User: I want to learn what makes a nanobody better against one target, a response regulator receiver protein from bacteria. Here are the sequences we start from.
Target: MKEKTILLVEDSEDDVFFFQRALNRKGAKYPVQVAMDGDEAVNYLSGKGAFSDRTRHPLPDLIFLDIQMPRMNGHEVLRWIREQPELRTIPVVILSTSSQPIDIQRANAAGGNAYLLKTSNSEKFGTILDHTLYFWLEANQRLA
Starting nanobody: EVQLVESGGGLVQAGGSLRLSCVASGIDLDYFLVAWYRQPPGNERDWVATIVMGTTKYADSVKGRFTVSRDNAKNTLYLQMNSLEPEDTATYYCWDVQHGIWGQGTLVTVSS

This is the structural model for those sequences.
């Protein structure tokens, strides 16, 4: 049975670590691949170079995308994903610190499938991630 | 403050239909992951359906019979329940995953 894979697109090493710690608190169920900027995300998803070995770098079943990457417009990465026939149906969950309606609407217009507010509380974030993974990857499992 | 209030429960005969409502205040339901759960008497809460941004998923036990929808102008989530069976008897809850908030629940009783 094929193991499902997550791609995290996040340019902050501290935020990658926090994401992974929050997920591990709930018992990590899925391998997480990391892309540290938009170009790396595109290369990963395109299968270019080192990412051509899809046994080592499988296409993800779910993408978490930090929309507020300072060097890269996350909205542009999302639009690019939606333009690729093989990728356009992969669910993309937006990560952001902004609860402003205009920011949420912009993410939706770019093709986001859900919007998660980042929190500094590791236990709360782990719970949110666990339920998000259940919805997008497991659907048939009981939640607590 | 965030509040979720369910309504629309009641007694209905098997084969009948019922529509539940979940009215939210303090959040915009459209963009956040919101779910329906149910708790049969003497049992744990079971997942029923979830919606975010227009994507919906359903538990196998309710597929084809239950439909989630929303009215953004009223900030309200609906659960349309058709072809009800006695096994659907439960207290139904609306749940906002992001904030960890449950509603008070609304009781649905399906008689045979």
């Amino acid at each position: 049975m094929k193991e499902k894979t997550i791609l995290l697109v996040e340019d902050s090493e501290d935020d990658v670590f926090f994401f992974q710690r929050a997920l591990n608190r709930k018992g990590a169920k899925y391998p997480v691949q990391v892309a540290m900027d938009g170009d790396e995300a595109v290369n990963y998803l395109s299968g270019k170079g080192a990412f051509s070995d899809r046994t080592r770098h499988p296409l993800p079943d779910l993408i978490f995308l930090d929309i507020q990457m300072p060097r890269m417009n996350g909205h542009e990465v999302l639009r690019w994903i939606r333009e690729q026939p093989e990728l356009r149906t992969i669910p993309v969950v937006i990560l952001s610190t902004s609860s402003q309606p205009i920011d949420i609407q912009r993410a939706n217009a770019a093709g986001g499938n859900a919007y998660l507010l980042k929190t500094s509380n590791s236990e709360k974030f782990g719970t949110i991630l666990d339920h998000t993974l259940y919805f997008w990857l497991e659907a048939n499992q009981r939640l607590a | 403050e965030v509040q979720l209030v369910e309504s629309g429960g009641g007694l209905v005969q098997a084969g009948g239909s019922l529509r539940l409502s979940c009215v939210a205040s303090g959040i915009d339901l459209d963009y956040f992951l919101v779910a329906w759960y149910r708790q049969p008497p003497g049992n744990e809460r079971d997942w029923v359906a979830t919606i975010v941004m227009g994507t919906t998923k359903y538990a196998d036990s309710v597929k084809g019979r239950f439909t989630v929808s929303r009215d953004n102008a009223k900030n309200t989530l609906y659960l349309q329940m058709n072809s009800l069976e006695p096994e659907d008897t439960a207290t139904y809850y609306c749940w906002d995953v992001q904030h960890g908030i449950w509603g008070q629940g609304t009781l649905v009783t399906v008689s045979s």
Which part of the target matters here?

Advisor: The site combines helix residues, from Pro101 to Asn108 and from Lys124 to Trp136, with the strand residues Ala114 to Leu117 and nearby loops around Ser99, Gly112, Asn113, Ala139 and Asn140. It is largely hydrophobic and aromatic, with polar spots such as Gln105 and His131. Numbering runs sequentially along each chain. The starting nanobody has no reliable modelled pose, so its contacts are unknown. Everything here, structures and effects alike, is a model's prediction that no experiment has tested.

User: The starting design is the parent, then. What about L29I with Y31D, both in CDR1?

Advisor: What Leu29 and Tyr31 touch is unknown. The mutant is predicted to bind worse, and it has no trustworthy pose either. Y31D trades an aromatic ring for a negative charge, which may suit a largely hydrophobic site poorly; L29I is a much milder swap.

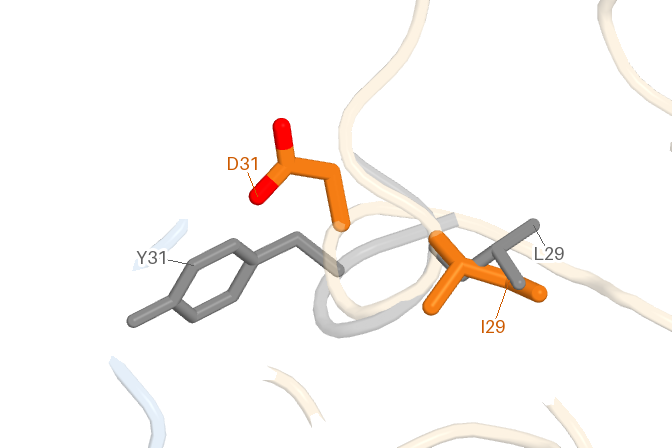
Y31D and L29I, with old side chains gray and new ones orange; no target residue, which would be blue, is close enough to be drawn. In every panel, a dashed line is a polar contact in that particular model; only those that persist from model to model count as bonds in the text.

User: And in CDR3, W95I with V97I?

Advisor: The contacts of Trp95 and Val97 are also unresolved in the parent. The predicted effect is negative, again without a dependable pose. Losing the aromatic ring at 95 is a possible reason, but the swaps are not separated.

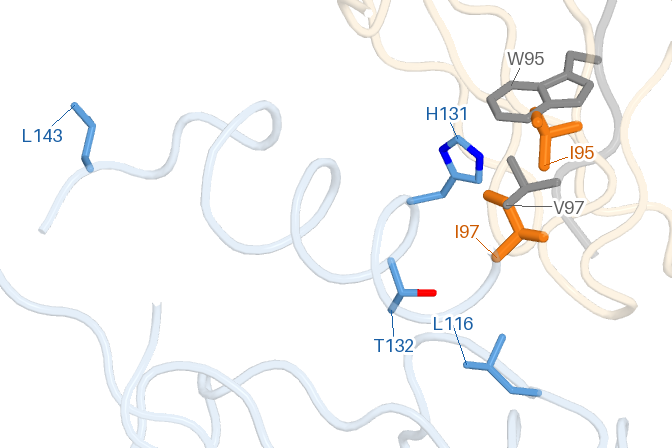
W95I and V97I near target residues Leu116, His131, Thr132 and Leu143.

User: Back to CDR1. How does Y31S with L33T do?

Advisor: Neither Tyr31 nor Leu33 has known contacts yet. This pair is predicted to be harmful, and the new contacts stay uncertain. Both swaps replace large side chains with small polar ones, so lost hydrophobic surface is a plausible cause.

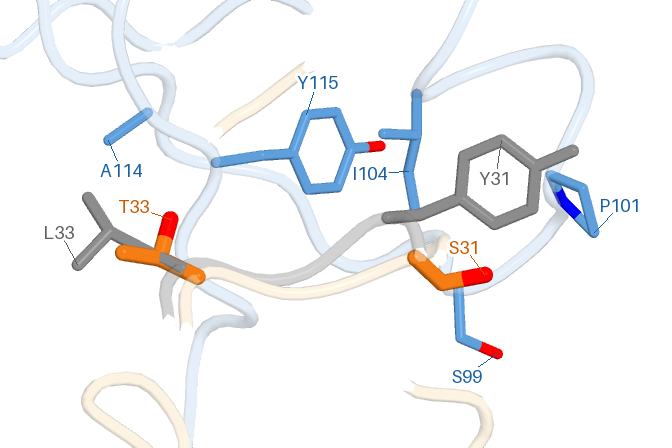
Y31S and L33T near target residues Ser99, Pro101, Ile104, Ala114 and Tyr115.

User: What if the ring stays, as in Y31F, but Leu33 becomes polar through L33N?

Advisor: The parent still offers no contacts to compare. The mutant is predicted to bind worse, with no clear pose. Asn is more polar than Leu, which may count against it at 33, though Y31F could contribute.

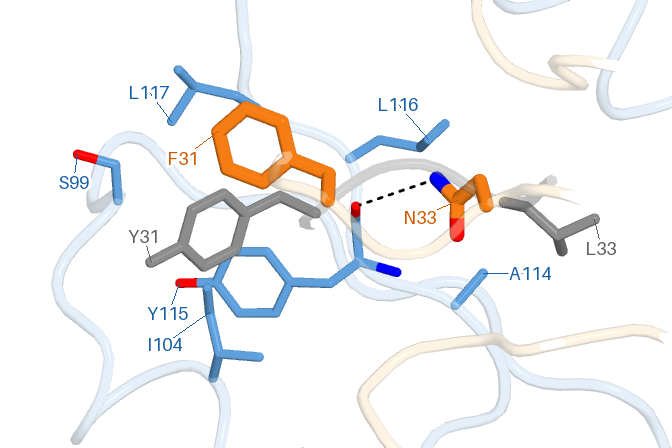
Y31F and L33N near target residues Ser99, Ile104, Ala114, Tyr115, Leu116 and Leu117.

User: Y31F again, this time with T56I in CDR2?

Advisor: The starting contacts of Tyr31 and Thr56 are unknown. Here too the predicted effect is negative. No reliable contacts emerge, so nothing shows which swap is responsible or why.

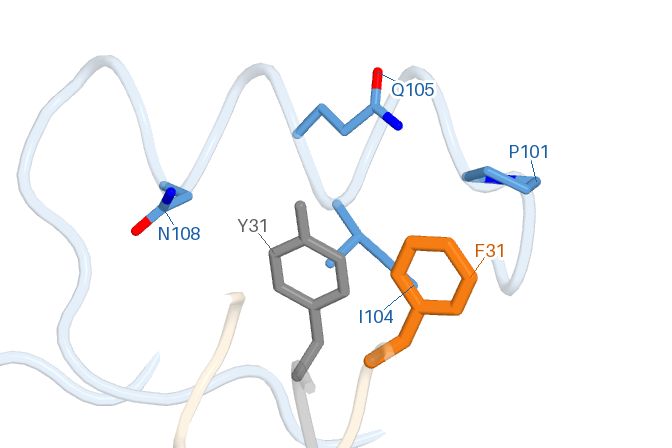
Y31F near target residues Pro101, Ile104, Gln105 and Asn108.

User: Next, F32L in CDR1 and T50S in CDR2.

Advisor: Phe32 and Thr50 have no settled contacts in the parent. The model expects worse binding, and the pose remains unclear. F32L removes an aromatic ring and T50S only a methyl group, so the first is the larger change, but the pair can't be split.

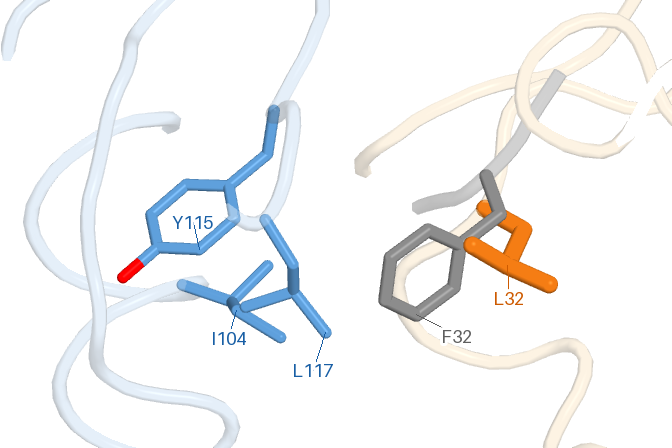
F32L near target residues Ile104, Tyr115 and Leu117.

User: Y31I in CDR1 with M53T in CDR2?

Advisor: Again, there are no known contacts for Tyr31 or Met53. The pair is predicted to be harmful, and its pose is not dependable. Ile lacks Tyr's ring, and Thr is smaller and more polar than Met; either loss might matter.

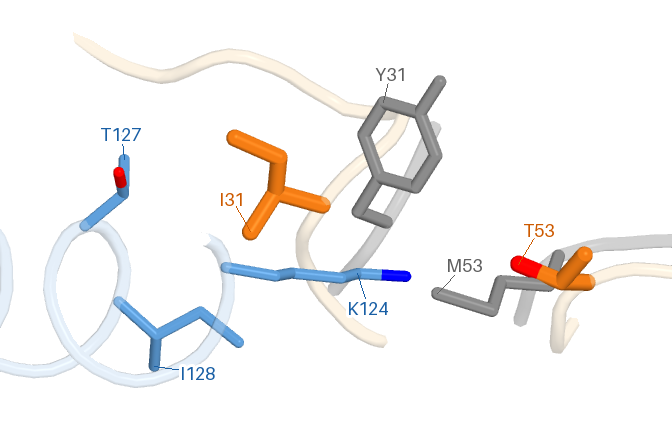
Y31I and M53T, with target residues Lys124, Thr127 and Ile128 drawn.

User: F32L once more, now with V97A in CDR3?

Advisor: Phe32 and Val97 still lack defined contacts. This mutant is predicted to bind worse, with its new contacts equally undefined. Both swaps shrink a hydrophobic side chain, which may cost buried surface.

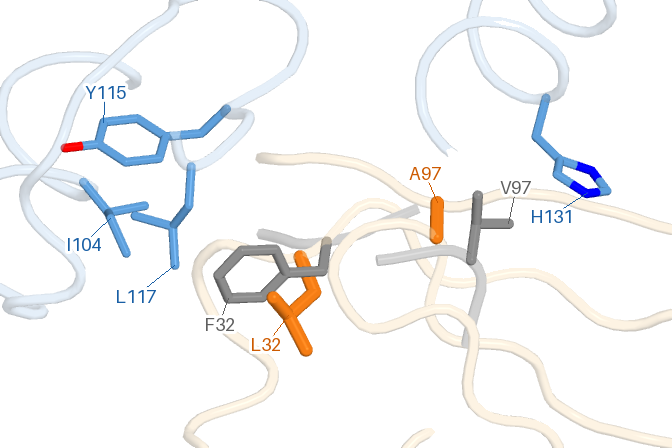
F32L and V97A near target residues Ile104, Tyr115, Leu117 and His131.

User: How about moving a charge: L33K in CDR1, K57Q in CDR2?

Advisor: What Leu33 and Lys57 do in the parent is unknown. The predicted effect is negative, and no firm pose appears. One swap puts a positive charge at a hydrophobic position and the other removes one, so either could be at fault.

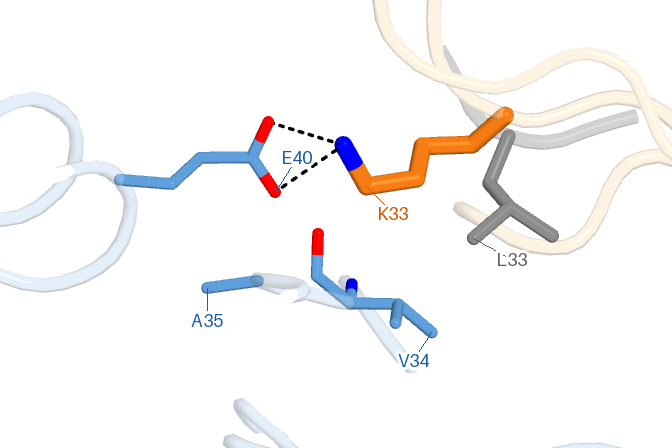
L33K, with target residues Val34, Ala35 and Glu40 drawn.

User: The starting design is still the parent. Try M53F in CDR2 with G100Q in CDR3.

Advisor: Met53 and Gly100 have no known contacts. This pair is predicted to be helpful, so it becomes the parent, and the model now gives a usable pose. Phe53 packs against the target's Ile104, Asn108, Gly112, Asn113 and Ala114. Gln100 lies along Lys124 and Thr127, and its side chain hydrogen-bonds to the backbone of Lys124. Probably Phe adds aromatic surface while Gln supplies a polar side chain that Gly lacks, but their shares are not separated.

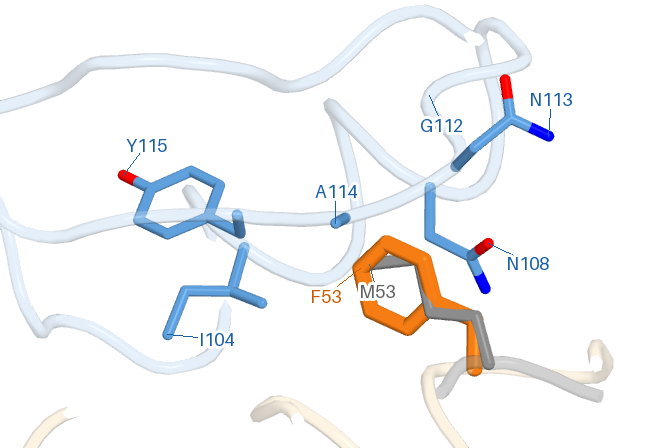
M53F near target residues Ile104, Asn108, Gly112, Asn113, Ala114 and Tyr115.

User: Now we can see contacts. What happens with Y31F and Y58L on this parent?

Advisor: Tyr31 packs on Ile104 and Gln105 and hydrogen-bonds to Gln105; Tyr58, in CDR2, only grazes Asn140. The pair is predicted to be harmless, leaving binding about the same, so the parent stays. Phe31 keeps Ile104 but loses Gln105, and Leu58 has no lasting contact. The ring at 31 may matter more than its hydroxyl group.

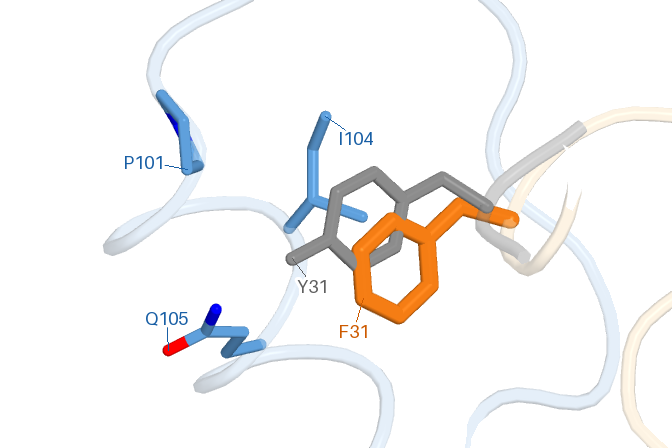
Y31F near target residues Pro101, Ile104 and Gln105.

User: Would F53Y, with T56I beside it in CDR2, work?

Advisor: Phe53 sits on Ile104, Asn108, Gly112, Asn113 and Ala114, while Thr56 has no stable contact. The mutant is predicted to bind far worse, and the confident pose disappears. Tyr's added hydroxyl may fit this patch poorly, but T56I could be to blame instead.

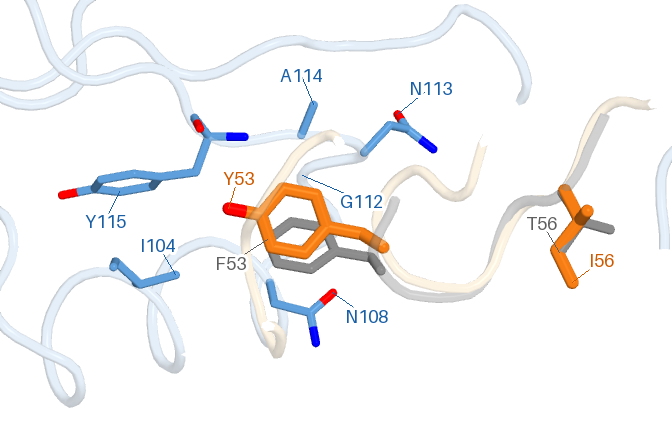
F53Y and T56I near target residues Ile104, Asn108, Gly112, Asn113, Ala114 and Tyr115.

User: Y31L with Q100H?

Advisor: Tyr31 holds Ile104 and Gln105, the latter also by a hydrogen bond. Gln100 packs on Lys124 and Thr127 and bonds to the backbone of Lys124. The predicted effect is strongly negative, with no confident contacts left. Leu loses the ring that Phe retains at 31, which may explain part of it; Q100H changes a second anchor.

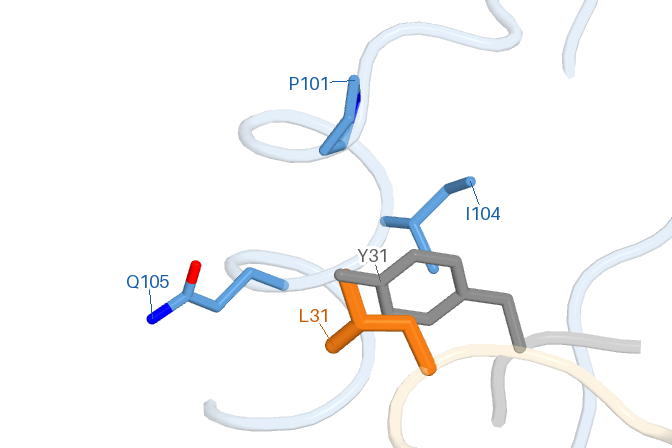
Y31L near target residues Pro101, Ile104 and Gln105.

User: And two CDR3 swaps, W95T and Q100L?

Advisor: Trp95 makes only slight contact with His131, whereas Gln100 has the Lys124 and Thr127 contacts just described. Together the swaps are predicted to be very harmful, and the pose is lost. Leu cannot make Gln's side-chain hydrogen bond, a likely cost, though W95T also removes a large ring.

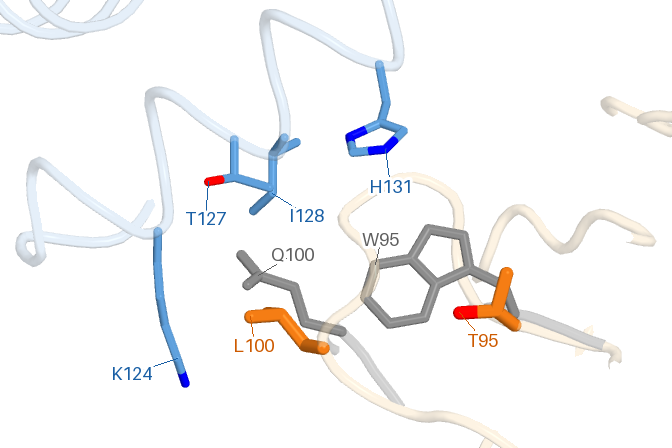
W95T and Q100L near target residues Lys124, Thr127, Ile128 and His131.

User: Staying in CDR2, V52S with T56W?

Advisor: Val52 packs against Ala114, Phe135 and Trp136; Thr56 touches nothing consistently. This mutant is predicted to bind far worse, without a reliable pose. Ser is smaller and more polar than Val, a poor match for those hydrophobic neighbors, but the bulky Trp56 may also disturb the loop.

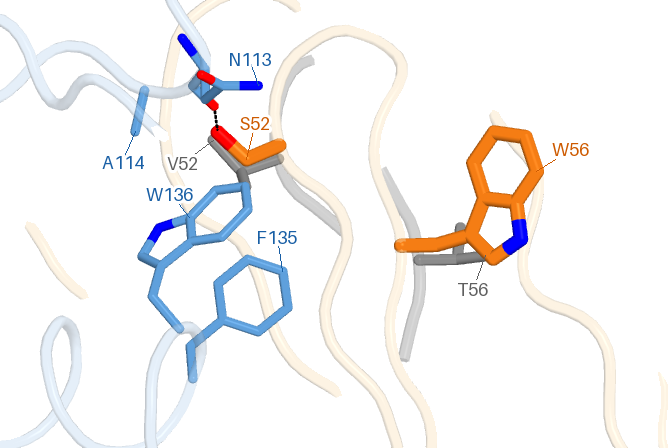
V52S and T56W near target residues Asn113, Ala114, Phe135 and Trp136.

User: Then keep 52 hydrophobic with V52I, and add K57T?

Advisor: Val52 has the same three neighbors. Lys57 packs on Phe135 and Ala139, and its side chain hydrogen-bonds to the backbone of Phe135 and Trp136. Again the model predicts a large loss, and no dependable contacts remain. Thr is shorter than Lys and uncharged, so it may not replace those bonds; whether the extra bulk of Ile52 also hurts is unresolved.

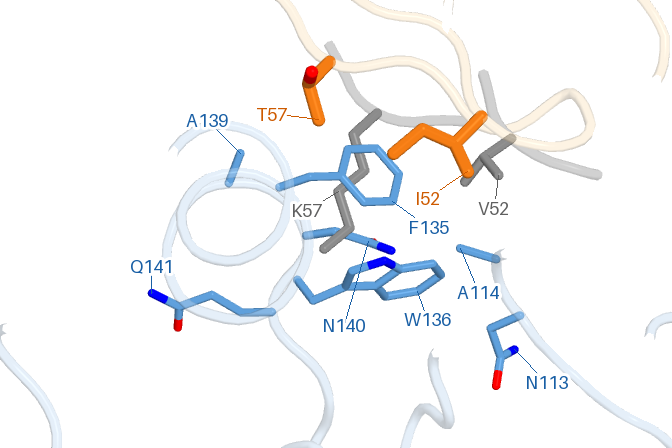
V52I and K57T near target residues Asn113, Ala114, Phe135, Trp136, Ala139, Asn140 and Gln141.

User: Return to CDR1 with F32Y and L33M.

Advisor: Phe32 packs on Leu117, and Leu33 only brushes Thr132 and Phe135. The pair is predicted to bind far better and becomes the new parent. Tyr32 keeps Leu117, while Met33 now packs on His131, Thr132 and Phe135. Val52 gives up its contact with Trp136. Met's longer hydrophobic side chain probably helps it reach more of the target, but F32Y is not tested alone.

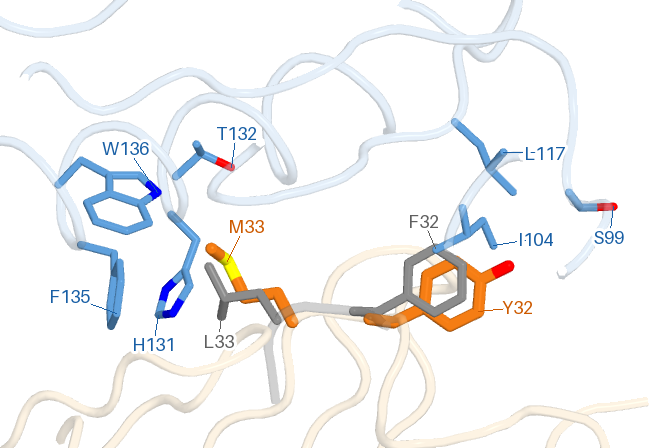
F32Y and L33M near target residues Ser99, Ile104, Leu117, His131, Thr132, Phe135 and Trp136.

User: On this parent, what do Y31D and T55S do?

Advisor: Tyr31 now packs on Pro101, Ile104 and Gln105 and keeps its hydrogen bond to Gln105. Thr55, in CDR2, packs on Phe135 and Trp136. The predicted effect is strongly negative: the parent stays, and the mutant has no confident pose. Replacing an aromatic ring with a negative charge is the likelier problem, though T55S also trims a contact residue.

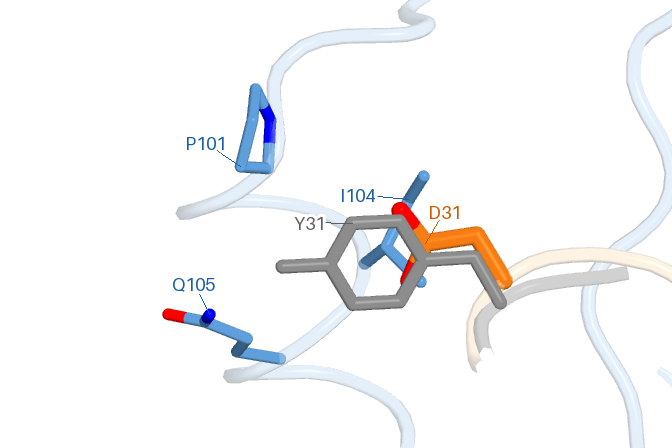
Y31D near target residues Pro101, Ile104 and Gln105.

User: So which design comes out best?

Advisor: The parent carrying M53F, G100Q, F32Y and L33M is the overall best, predicted to bind far better than the start and with a confident modelled interface.
Best design: EVQLVESGGGLVQAGGSLRLSCVASGIDLDYYMVAWYRQPPGNERDWVATIVFGTTKYADSVKGRFTVSRDNAKNTLYLQMNSLEPEDTATYYCWDVQHQIWGQGTLVTVSS

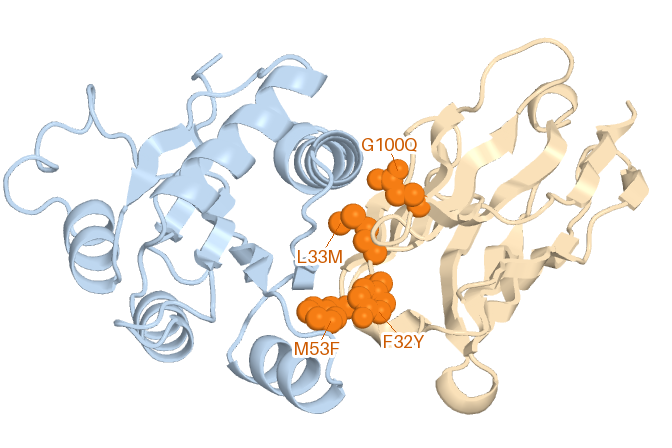
The whole complex, with the target pale blue, the nanobody pale orange and the side chains that differ from the start shown as orange spheres.

User: What does this target want from a binder?

Advisor: The predictions favor a broad hydrophobic and aromatic surface, pinned by a few polar contacts. At 31, an aromatic side chain looks best: Tyr reaches Pro101, Ile104 and Gln105, and Phe is tolerated in one pairing, while every mutant with Asp, Ser, Ile or Leu there does worse. At 32, an aromatic residue against Leu117 is favored, since both F32L pairs lose. At 33, Met covers His131, Thr132 and Phe135, whereas the pairs with Thr, Asn or Lys fail.

In CDR2, Phe53 fills the patch from Ile104 and Asn108 to Tyr115; the pairs with Thr or Tyr there do worse. Val52, against Ala114 and Phe135, and Thr55, against Phe135 and Trp136, are best left alone. So is Lys57, which packs on Phe135, Ala139 and Asn140 and whose side chain bonds to the backbone of Phe135 and Ala139.

In CDR3, Gln100 is favored for its side-chain bond to the backbone of Lys124. Trp95 packs on Thr127 and His131, and Val97 on His131; the pairs that change them lose. Gln98 adds a side-chain bond to the backbone of Leu117. From the framework, Tyr37 meets His131 and Trp47 meets Tyr134 and Ala139.

What to avoid, on these predictions, is charge or small polar groups at 31 and 33, loss of the ring at 32, and changes to Lys57 or Gln100. T56I and T56W also appear only in losing pairs. Most swaps were tested in pairs, so the blame for any single one remains tentative.